# An antibody Fv against a colicin E3-like ribonuclease domain

We begin with an antibody Fv sitting on the loops of its target, a colicin E3-like ribonuclease domain-containing protein from Pseudomonadota.

Target: MRMAYCPAPRTLRGFPKATKVVPKTPIQGGGLRKRWKDVDGTIYEWDYAHGRVEKYDSQGHHQGEFDP

Starting design: VH: EVQLVQSGAEVKKPGASVKVSCKASGYTFTDYWMHWVRQAPGQGLEWIGGIDPDDGATIYRRKFQGRVTMTADTSTSTVYMELSSLRSEDTAVYYCARFDIVFYGYWGQGTLVTVSS VL: DVQVTQSPSSLSASVGDRVTITCRSSQSLLDNKGINSLSWYLHKPGKAPQLLIYEASNRASGVPDRFSGSGSGTDFTLTISSLQPEDFATYYCMQSNNTPATFGQGTKVEIK

Co-folded model of the target and the binder:
């Protein structure tokens, strides 16, 4: 049985100084992606389908997907 | 086992408000968005909106914006939907459903709200 | 909003019959990862809706093998290979590719 859903962690183990901020990015079908901001302005958003974070620099440029 | 248990039926007059509860059990309450869907007599299913119990974030369908408020109580694992300024066309069965991103795996039993003068 | 339209709106059938219900979307539901965000639900009066099929063709846990889903893009089909007494109900498709999630108008399957 395959779950199509990876719940977001409470904290990002790989980015321990990142803190939760107000979510902005829509999820398909309804909802908003969990969002964290690091001390240097880097943004991480949860990918519920793959269980990873999408990383954006302080200018909003996508840097790739990373393990939490 | 996952269960969503809703509060009982309500009868309201036009202009009143109603608050429906949905108590979740059998899973980590804060891991999933909870959505609300209704079905008026003779009509199909209509999405109202949803709440993330983890942080209280909400999203509402435009037609309900300003009349609906969703809240979550993590201590009781309960989501509430309040619909104000009720009209007769708000008569419907209201369902909570756990949103597993692209589908609703689990639904509450439904709450009938009747709005009549 | 993305519209989904079911056909037929109702049908009469006997136990053992093969039943086919179609769902047509006003836009493609195939995402950039090859996943169709289309699900099927069974609904009986006074009961909660029950998920049957997700992502167009995946049977939900505990759903009997007689239920199958197929299709991609805009055209989708739910098939019940041999109708059982407990299958007389209303069936809904739902798209969740776009917000808001939207449901078909339903197909009522009645005993002949």
């Amino acid at each position: 049985m395959r779950m199509a859903y990876c719940p977001a962690p409470r904290t990002l183990r790989g980015f321990p100084k990142a803190t939760k901020v107000v979510p902005k990015t829509p999820i398909q079908g309804g909802g908003l992606r969990k969002r964290w901001k690091d001390v240097d302005g880097t943004i991480y958003e949860w990918d519920y389908a793959h269980g990873r974070v999408e990383k954006y620099d302080s200018q909003g440029h996508h840097q790739g997907e990373f393990d939490p | 086992e996952v269960q969503l248990v809703q509060s009982g039926a309500e009868v309201k007059k036009p202009g009143a408000s109603v608050k429906v509860s949905c108590k979740a059990s059998g899973y980590t309450f804060t891991d999933y968005w909870m959505h609300w869907v209704r079905q008026a007599p003779g009509q199909g299913l209509e999405w109202i909106g949803g709440i993330d119990p983890d942080d209280g974030a909400t999203i509402y369908r435009r037609k309900f914006q300003g009349r609906v408020t969703m809240t979550a109580d993590t201590s009781t694992s309960t989501v509430y939907m309040e619909l104000s300024s009720l009209r007769s066309e708000d008569t419907a069965v209201y369902y909570c459903a756990r949103f597993d991103i692209v589908f609703y795996g689990y639904w509450g039993q439904g709450t009938l709200v009747t709005v009549s003068s | 909003d993305v519209q989904v339209t079911q056909s037929p709106s109702s049908l009469s059938a006997s136990v053992g019959d093969r039943v086919t219900i179609t769902c047509r979307s006003s836009q493609s539901l195939l995402d950039n990862k090859g996943i169709n965000s289309l699900s099927w639900y069974l609904h009986k009066p006074g009961k909660a809706p029950q998920l049957l099929i997700y992502e167009a063709s995946n049977r939900a846990s505990g759903v009997p093998d007689r239920f199958s889903g197929s299709g991609s893009g805009t055209d989708f089909t739910l098939t019940i290979s041999s109708l059982q007494p407990e299958d007389f109900a209303t069936y809904y498709c739902m798209q969740s590719n776009n917000t808001p999630a939207t449901f078909g108008q339903g197909t009522k399957v009645e005993i002949k």

Every structure and binding effect we discuss is computed, not measured in a laboratory. H: and L: mark the antibody's heavy and light chains, each numbered sequentially, and unprefixed residues belong to the target.

In the heavy chain, H:Ile101 rests against Tyr5, Ile27 and Tyr48, H:Trp33 covers Gly31 and Leu32, and H:Asp52 and H:Asp54 form salt bridges with Lys34. In the light chain, L:Asn97, L:Ser96 and L:Thr99 hydrogen-bond to Gln28, Gly29 and Gly30, respectively. Each round alters the best design so far and is compared with it.

## Round 1

We try H:Asp55→Arg + L:Asn97→Gly, and predicted affinity is lower. H:Asp55, in CDR-H2, grazes Pro23 and Lys34, while L:Asn97, in CDR-L3, bonds to Gln28. The variant cannot be placed reliably. Arginine may repel the lysine, and glycine has no amide to offer, but we cannot separate these effects.

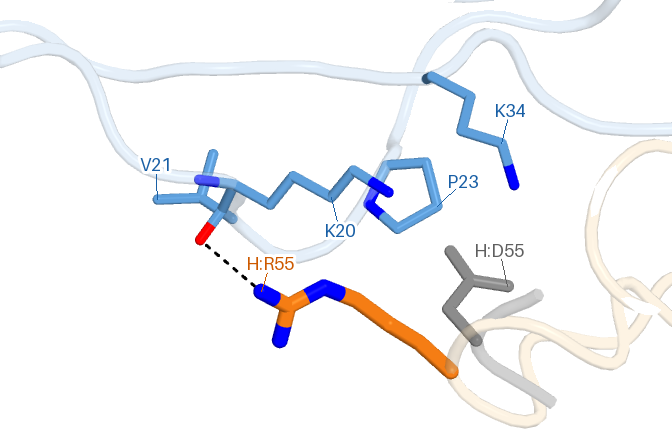
H:Asp55→Arg near Lys20, Pro23 and Lys34, with the old side chain gray, the new one orange and target residues blue. In every panel, a dashed line is a polar contact in that particular model; the discussion ignores those that don't recur across predictions.

## Round 2

H:Ile101→Gln lowers predicted affinity. This CDR-H3 isoleucine lies against Tyr5, Ile27 and Tyr48, and with glutamine the pose becomes uncertain. A polar amide probably suits that largely hydrophobic patch poorly. We stay with the starting design.

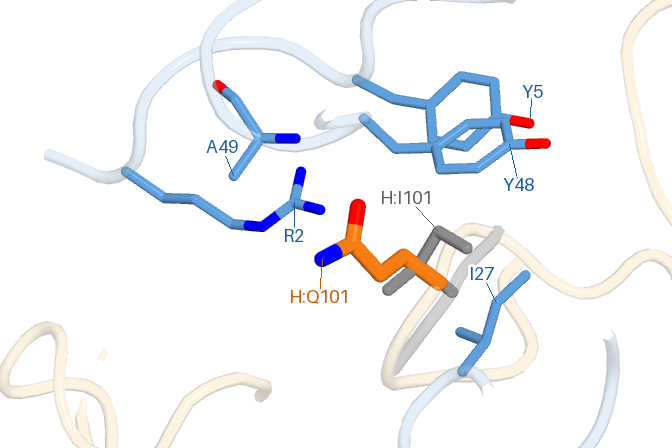
H:Ile101→Gln beside Tyr5, Ile27 and Tyr48.

## Round 3

With L:Ser37→Phe, predicted affinity is higher. The CDR-L1 serine has no lasting target contact, whereas phenylalanine reaches Gln28. Across the interface, H:Trp33 also picks up Ile27. The ring plausibly fills space that serine leaves empty, and we carry it forward.

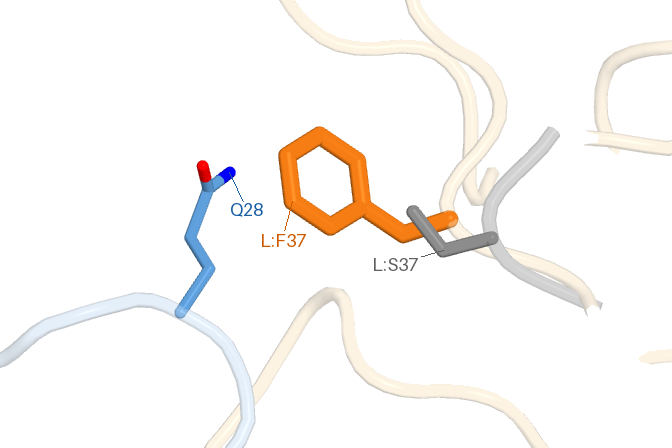
L:Ser37→Phe next to Gln28.

## Round 4

H:Asp52→Gly + H:Asp55→Gly gives lower predicted affinity. In CDR-H2, H:Asp52 forms a salt bridge with Lys34, and H:Asp55 brushes that lysine and Pro23. No dependable pose emerges for the variant. Losing negative charge beside a lysine could explain the result, as could a floppier loop.

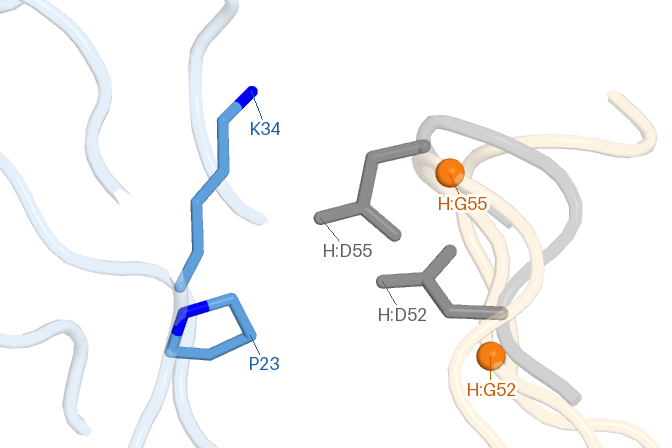
H:Asp52→Gly + H:Asp55→Gly with Pro23 and Lys34.

## Round 5

After L:Asn97→Ala + L:Ala101→Phe, predicted affinity is far lower. Beforehand, L:Asn97 bonds to Gln28 and L:Ala101 sits against Gly29; afterwards, the pose is unreliable. Alanine cannot make that side-chain bond, and phenylalanine may crowd the target's glycine-rich loop, so either CDR-L3 swap could be responsible.

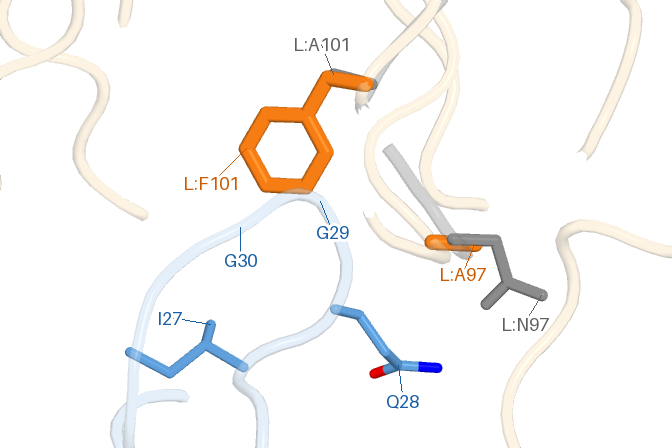
L:Asn97→Ala + L:Ala101→Phe, laid onto the earlier design's pose, near Gln28, Gly29 and Gly30.

## Round 6

L:Lys33→Asn leaves predicted affinity about the same. The CDR-L1 lysine forms salt bridges with Asp47, Glu54 and Glu65 and leans on His50, while asparagine only skims Met1 and His50. Perhaps those bridges barely repay the cost of taking charged groups out of water. We keep lysine.

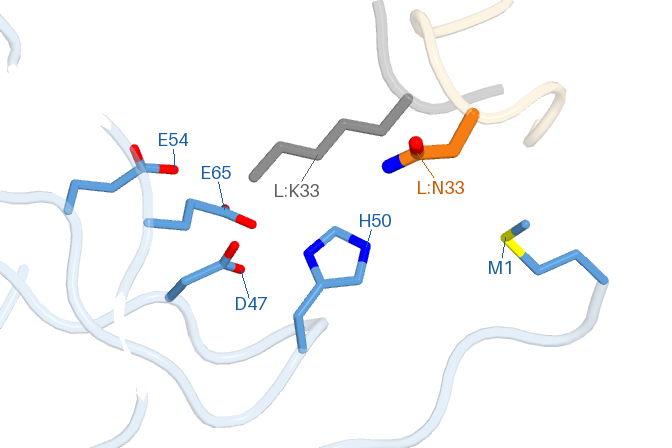
L:Lys33→Asn among Met1, Asp47, His50, Glu54 and Glu65.

## Round 7

L:Asp31→Tyr + L:Thr99→Asp sends predicted affinity much lower. L:Asp31, in CDR-L1, hardly meets Gln28, but L:Thr99, in CDR-L3, lies against Gly30 and bonds to its backbone. We have no trustworthy pose for the variant. A carboxylate may sit badly near backbone carbonyls, though the bulky tyrosine could also contribute.

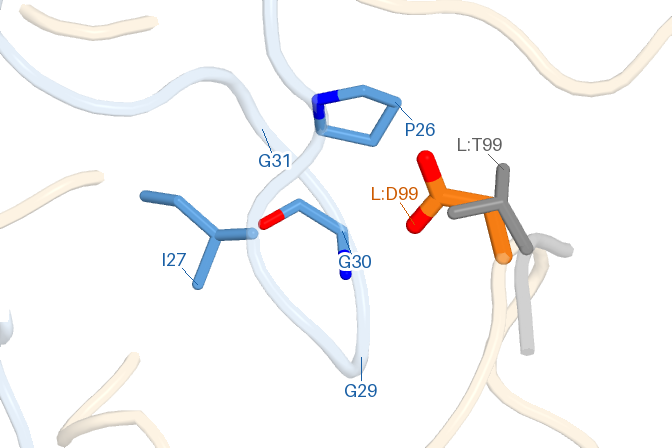
L:Thr99→Asp alongside Gly29, Gly30 and Gly31.

## Round 8

H:Asp100→Thr + H:Val102→Gly gives higher predicted affinity. Threonine settles against Tyr5, which aspartate only grazes, and glycine lightly touches Gln28, where valine has no stable contact. Meanwhile, H:Trp33 loses its packing with Ile27, and L:Lys33 with His50. A neutral neighbor may suit the tyrosine ring, and glycine may give CDR-H3 room to adjust. We keep both swaps without knowing which matters more.

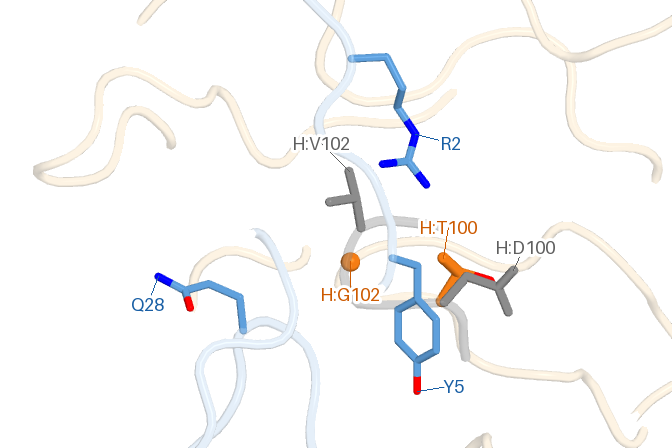
H:Asp100→Thr + H:Val102→Gly near Arg2, Tyr5 and Gln28.

## Round 9

With H:Trp33→Met, predicted affinity is lower. The CDR-H1 tryptophan spans Gly31 and Leu32, but methionine holds only Gly31. A salt bridge gained between L:Glu55 and Arg2 does not compensate. The broad, rigid ring seems to cover this loop better than a flexible chain.

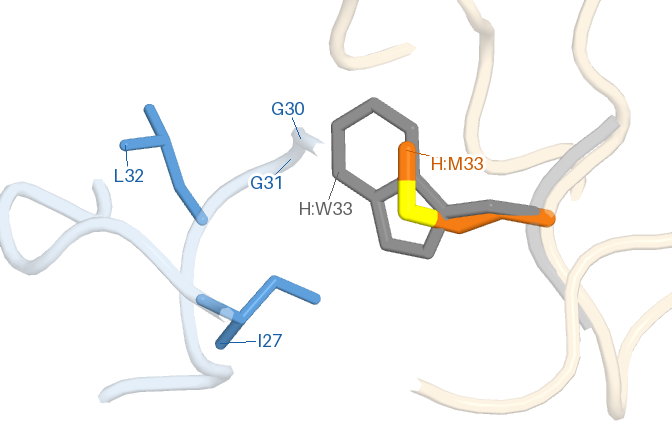
H:Trp33→Met beside Ile27, Gly30, Gly31 and Leu32.

## Round 10

H:Phe99→Ser makes predicted affinity far higher. The CDR-H3 phenylalanine presses on Ile27 and Gly29, while serine has no persistent target contact, so we look elsewhere. H:Trp33 gains a hydrogen bond to the Leu32 backbone, framework residue H:Trp47 meets Gly30, and H:Ala57 meets Pro23. Packing is lost between H:Asp54 and Lys34 and between H:Ile101 and Ile27. Removing the ring probably lets the target loop settle more snugly against the heavy chain. Serine joins the best design so far.

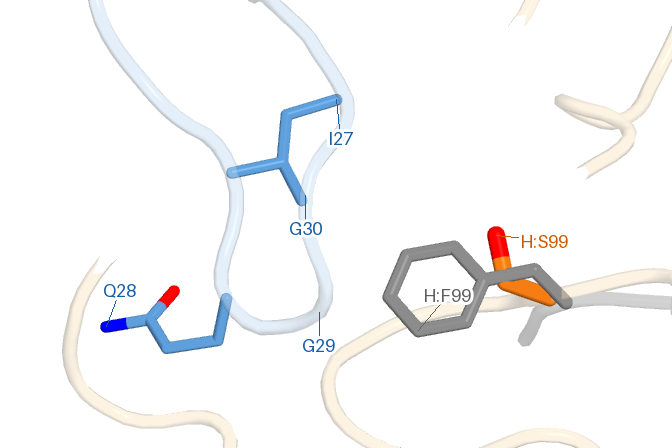
H:Phe99→Ser with Ile27, Gln28, Gly29 and Gly30.

## Round 11

For H:Ile101→Tyr, predicted affinity comes out lower. Isoleucine now nestles among Met3, Tyr5, Tyr48 and Ala49. Tyrosine keeps only Ala49 of these, and instead touches and hydrogen-bonds to Gln28. L:Lys33 regains His50 and L:Asn97 bonds to Gln28, but H:Trp33 loses its bond to Leu32. The added polar contacts apparently cannot replace the hydrophobic fit.

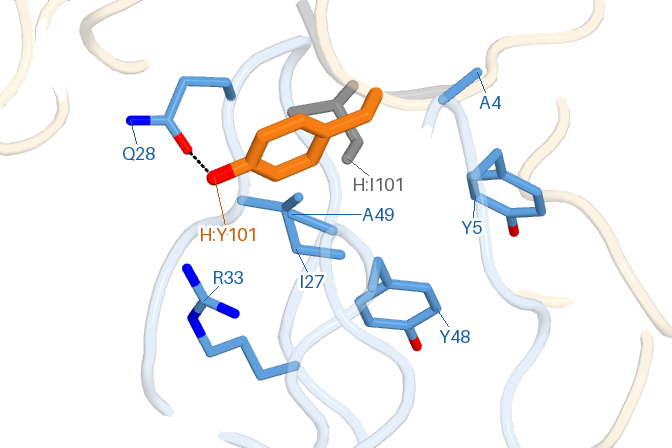
H:Ile101→Tyr among Tyr5, Gln28, Tyr48 and Ala49.

## Round 12

L:Ser96→His lowers predicted affinity sharply. This CDR-L3 position keeps its backbone bond to Gly29, and histidine adds packing against Gly29 and Gly30. Elsewhere we see the same gains and loss as in round 11. The larger side chain may nudge the target loop out of its preferred seat.

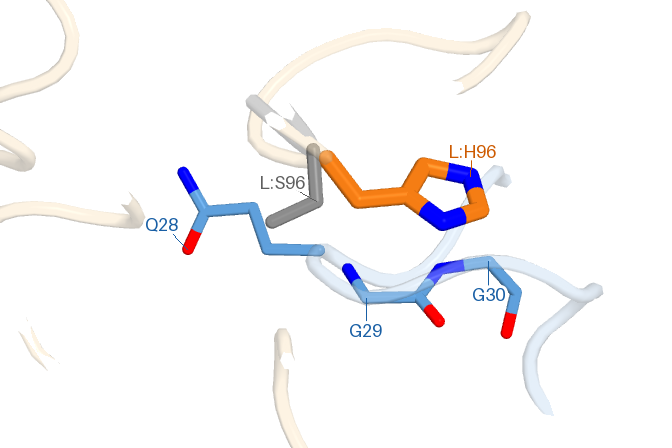
L:Ser96→His next to Gln28, Gly29 and Gly30.

## Round 13

We try H:Ile101→Gly, and predicted affinity is lower. Glycine gives up Tyr48 and Ala49 and scarcely reaches Met3 and Tyr5. H:Phe103 and L:Tyr54 close in on Met3, and L:Lys33 on His50, but the bonds from H:Trp33 to Leu32 and H:Gly102 to Gln28 disappear. Taken with glutamine and tyrosine, this suggests the patch prefers a medium-sized, nonpolar side chain.

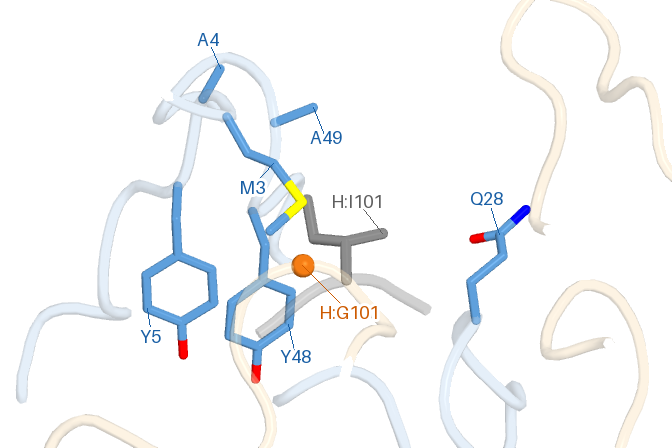
H:Ile101→Gly near Met3, Tyr5, Tyr48 and Ala49.

## Round 14

With H:Gly102→Ala + L:Thr99→Asn, predicted affinity is far lower. Alanine touches Gln28 but lacks glycine's backbone bond to it. Asparagine lies against Gly30 and bonds to the Gly30 and Gly31 backbone, where threonine now only brushes Pro26, Ile27 and Gly30. Those gains do not explain the drop. The lost backbone bond might, but neither swap is tested alone.

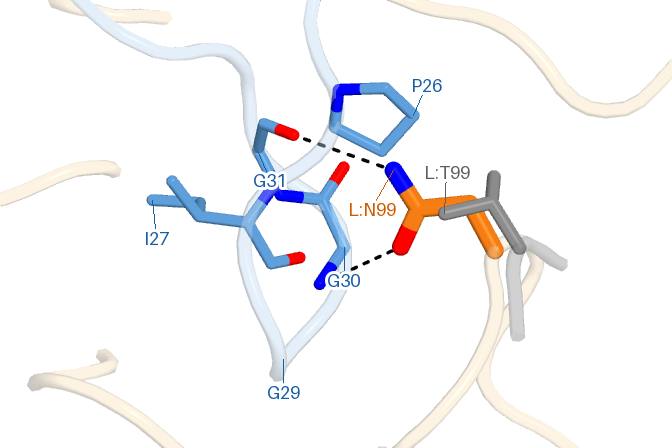
L:Thr99→Asn alongside Pro26, Ile27, Gly30 and Gly31.

## Round 15

After L:Leu30→Asp, predicted affinity is essentially unchanged. Neither residue makes a sustained target contact from this CDR-L1 position, which is probably why the new charge matters so little. Leucine stays.

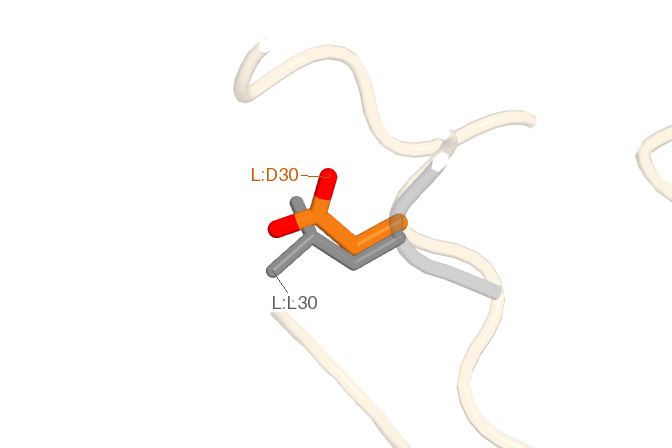
L:Leu30→Asp, with no target residue close enough to draw.

## Round 16

H:Ile101→Phe + H:Gly102→Gln yields much lower predicted affinity. Phenylalanine retains Tyr5, Tyr48 and Ala49 but loses Met3. Glutamine merely skims Met3, Gln28 and Gly29, without glycine's backbone bond. L:Lys33 gains a hydrogen bond to His50, while H:Trp33 loses its bond to Leu32. As in round 14, glycine may permit a backbone shape that other residues disfavor, though the accompanying swap again prevents a firm conclusion.

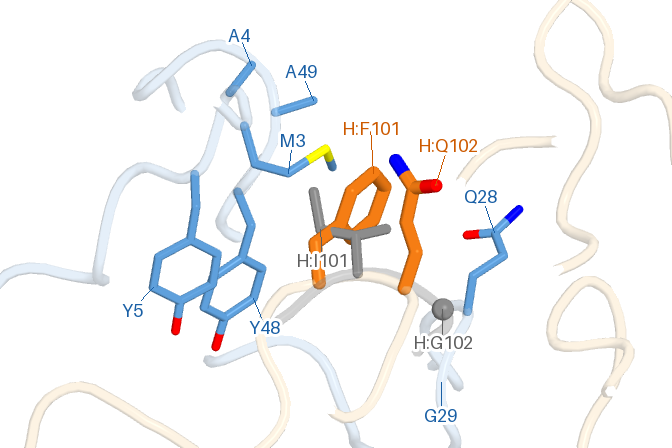
H:Ile101→Phe + H:Gly102→Gln among Met3, Tyr5, Gln28, Tyr48 and Ala49.

## What this target wants

The best design overall carries L:Ser37→Phe + H:Phe99→Ser + H:Asp100→Thr + H:Val102→Gly. Its predicted affinity is far higher than the starting design's, and its interface is modelled with confidence.

Final design: VH: EVQLVQSGAEVKKPGASVKVSCKASGYTFTDYWMHWVRQAPGQGLEWIGGIDPDDGATIYRRKFQGRVTMTADTSTSTVYMELSSLRSEDTAVYYCARSTIGFYGYWGQGTLVTVSS VL: DVQVTQSPSSLSASVGDRVTITCRSSQSLLDNKGINFLSWYLHKPGKAPQLLIYEASNRASGVPDRFSGSGSGTDFTLTISSLQPEDFATYYCMQSNNTPATFGQGTKVEIK

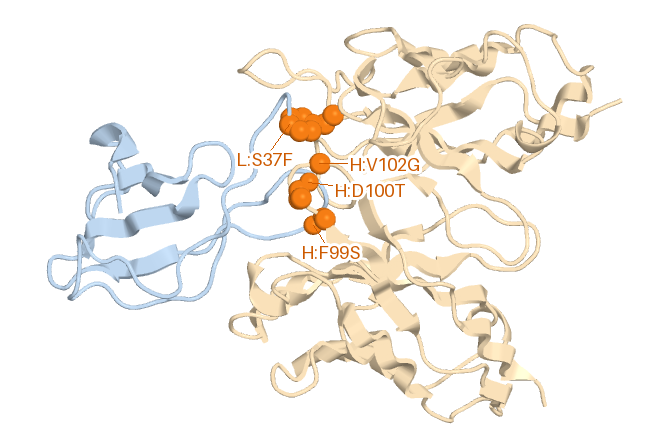
The whole final complex, with the target pale blue, the binder pale orange and side chains that differ from the start as orange spheres.

Around the target loop from Gln28 to Leu32, the predictions favor room and backbone hydrogen bonds. That means small residues at H:Ser99 and L:Ser96, and probably H:Gly102; the latter two bond through their backbones to Gly29 and Gln28, respectively. Aromatic rings are favored on the flanks, with L:Phe37 against Gln28 and H:Trp33 over Gly31 and Leu32.

On the patch formed by Met3, Tyr5, Tyr48 and Ala49, they favor the branched, nonpolar H:Ile101, with H:Thr100 alongside. Facing Arg10, Lys20 and Lys34, they appear to favor keeping H:Asp52, H:Asp54 and H:Asp55 acidic, although no single swap tests this.

The predictions argue against bulk at H:Ser99 or L:Ser96, giving up the H:Trp33 ring, and polar or tiny replacements for H:Ile101. Above all, they warn against adding a contact at the expense of the glycine-rich loop's fit.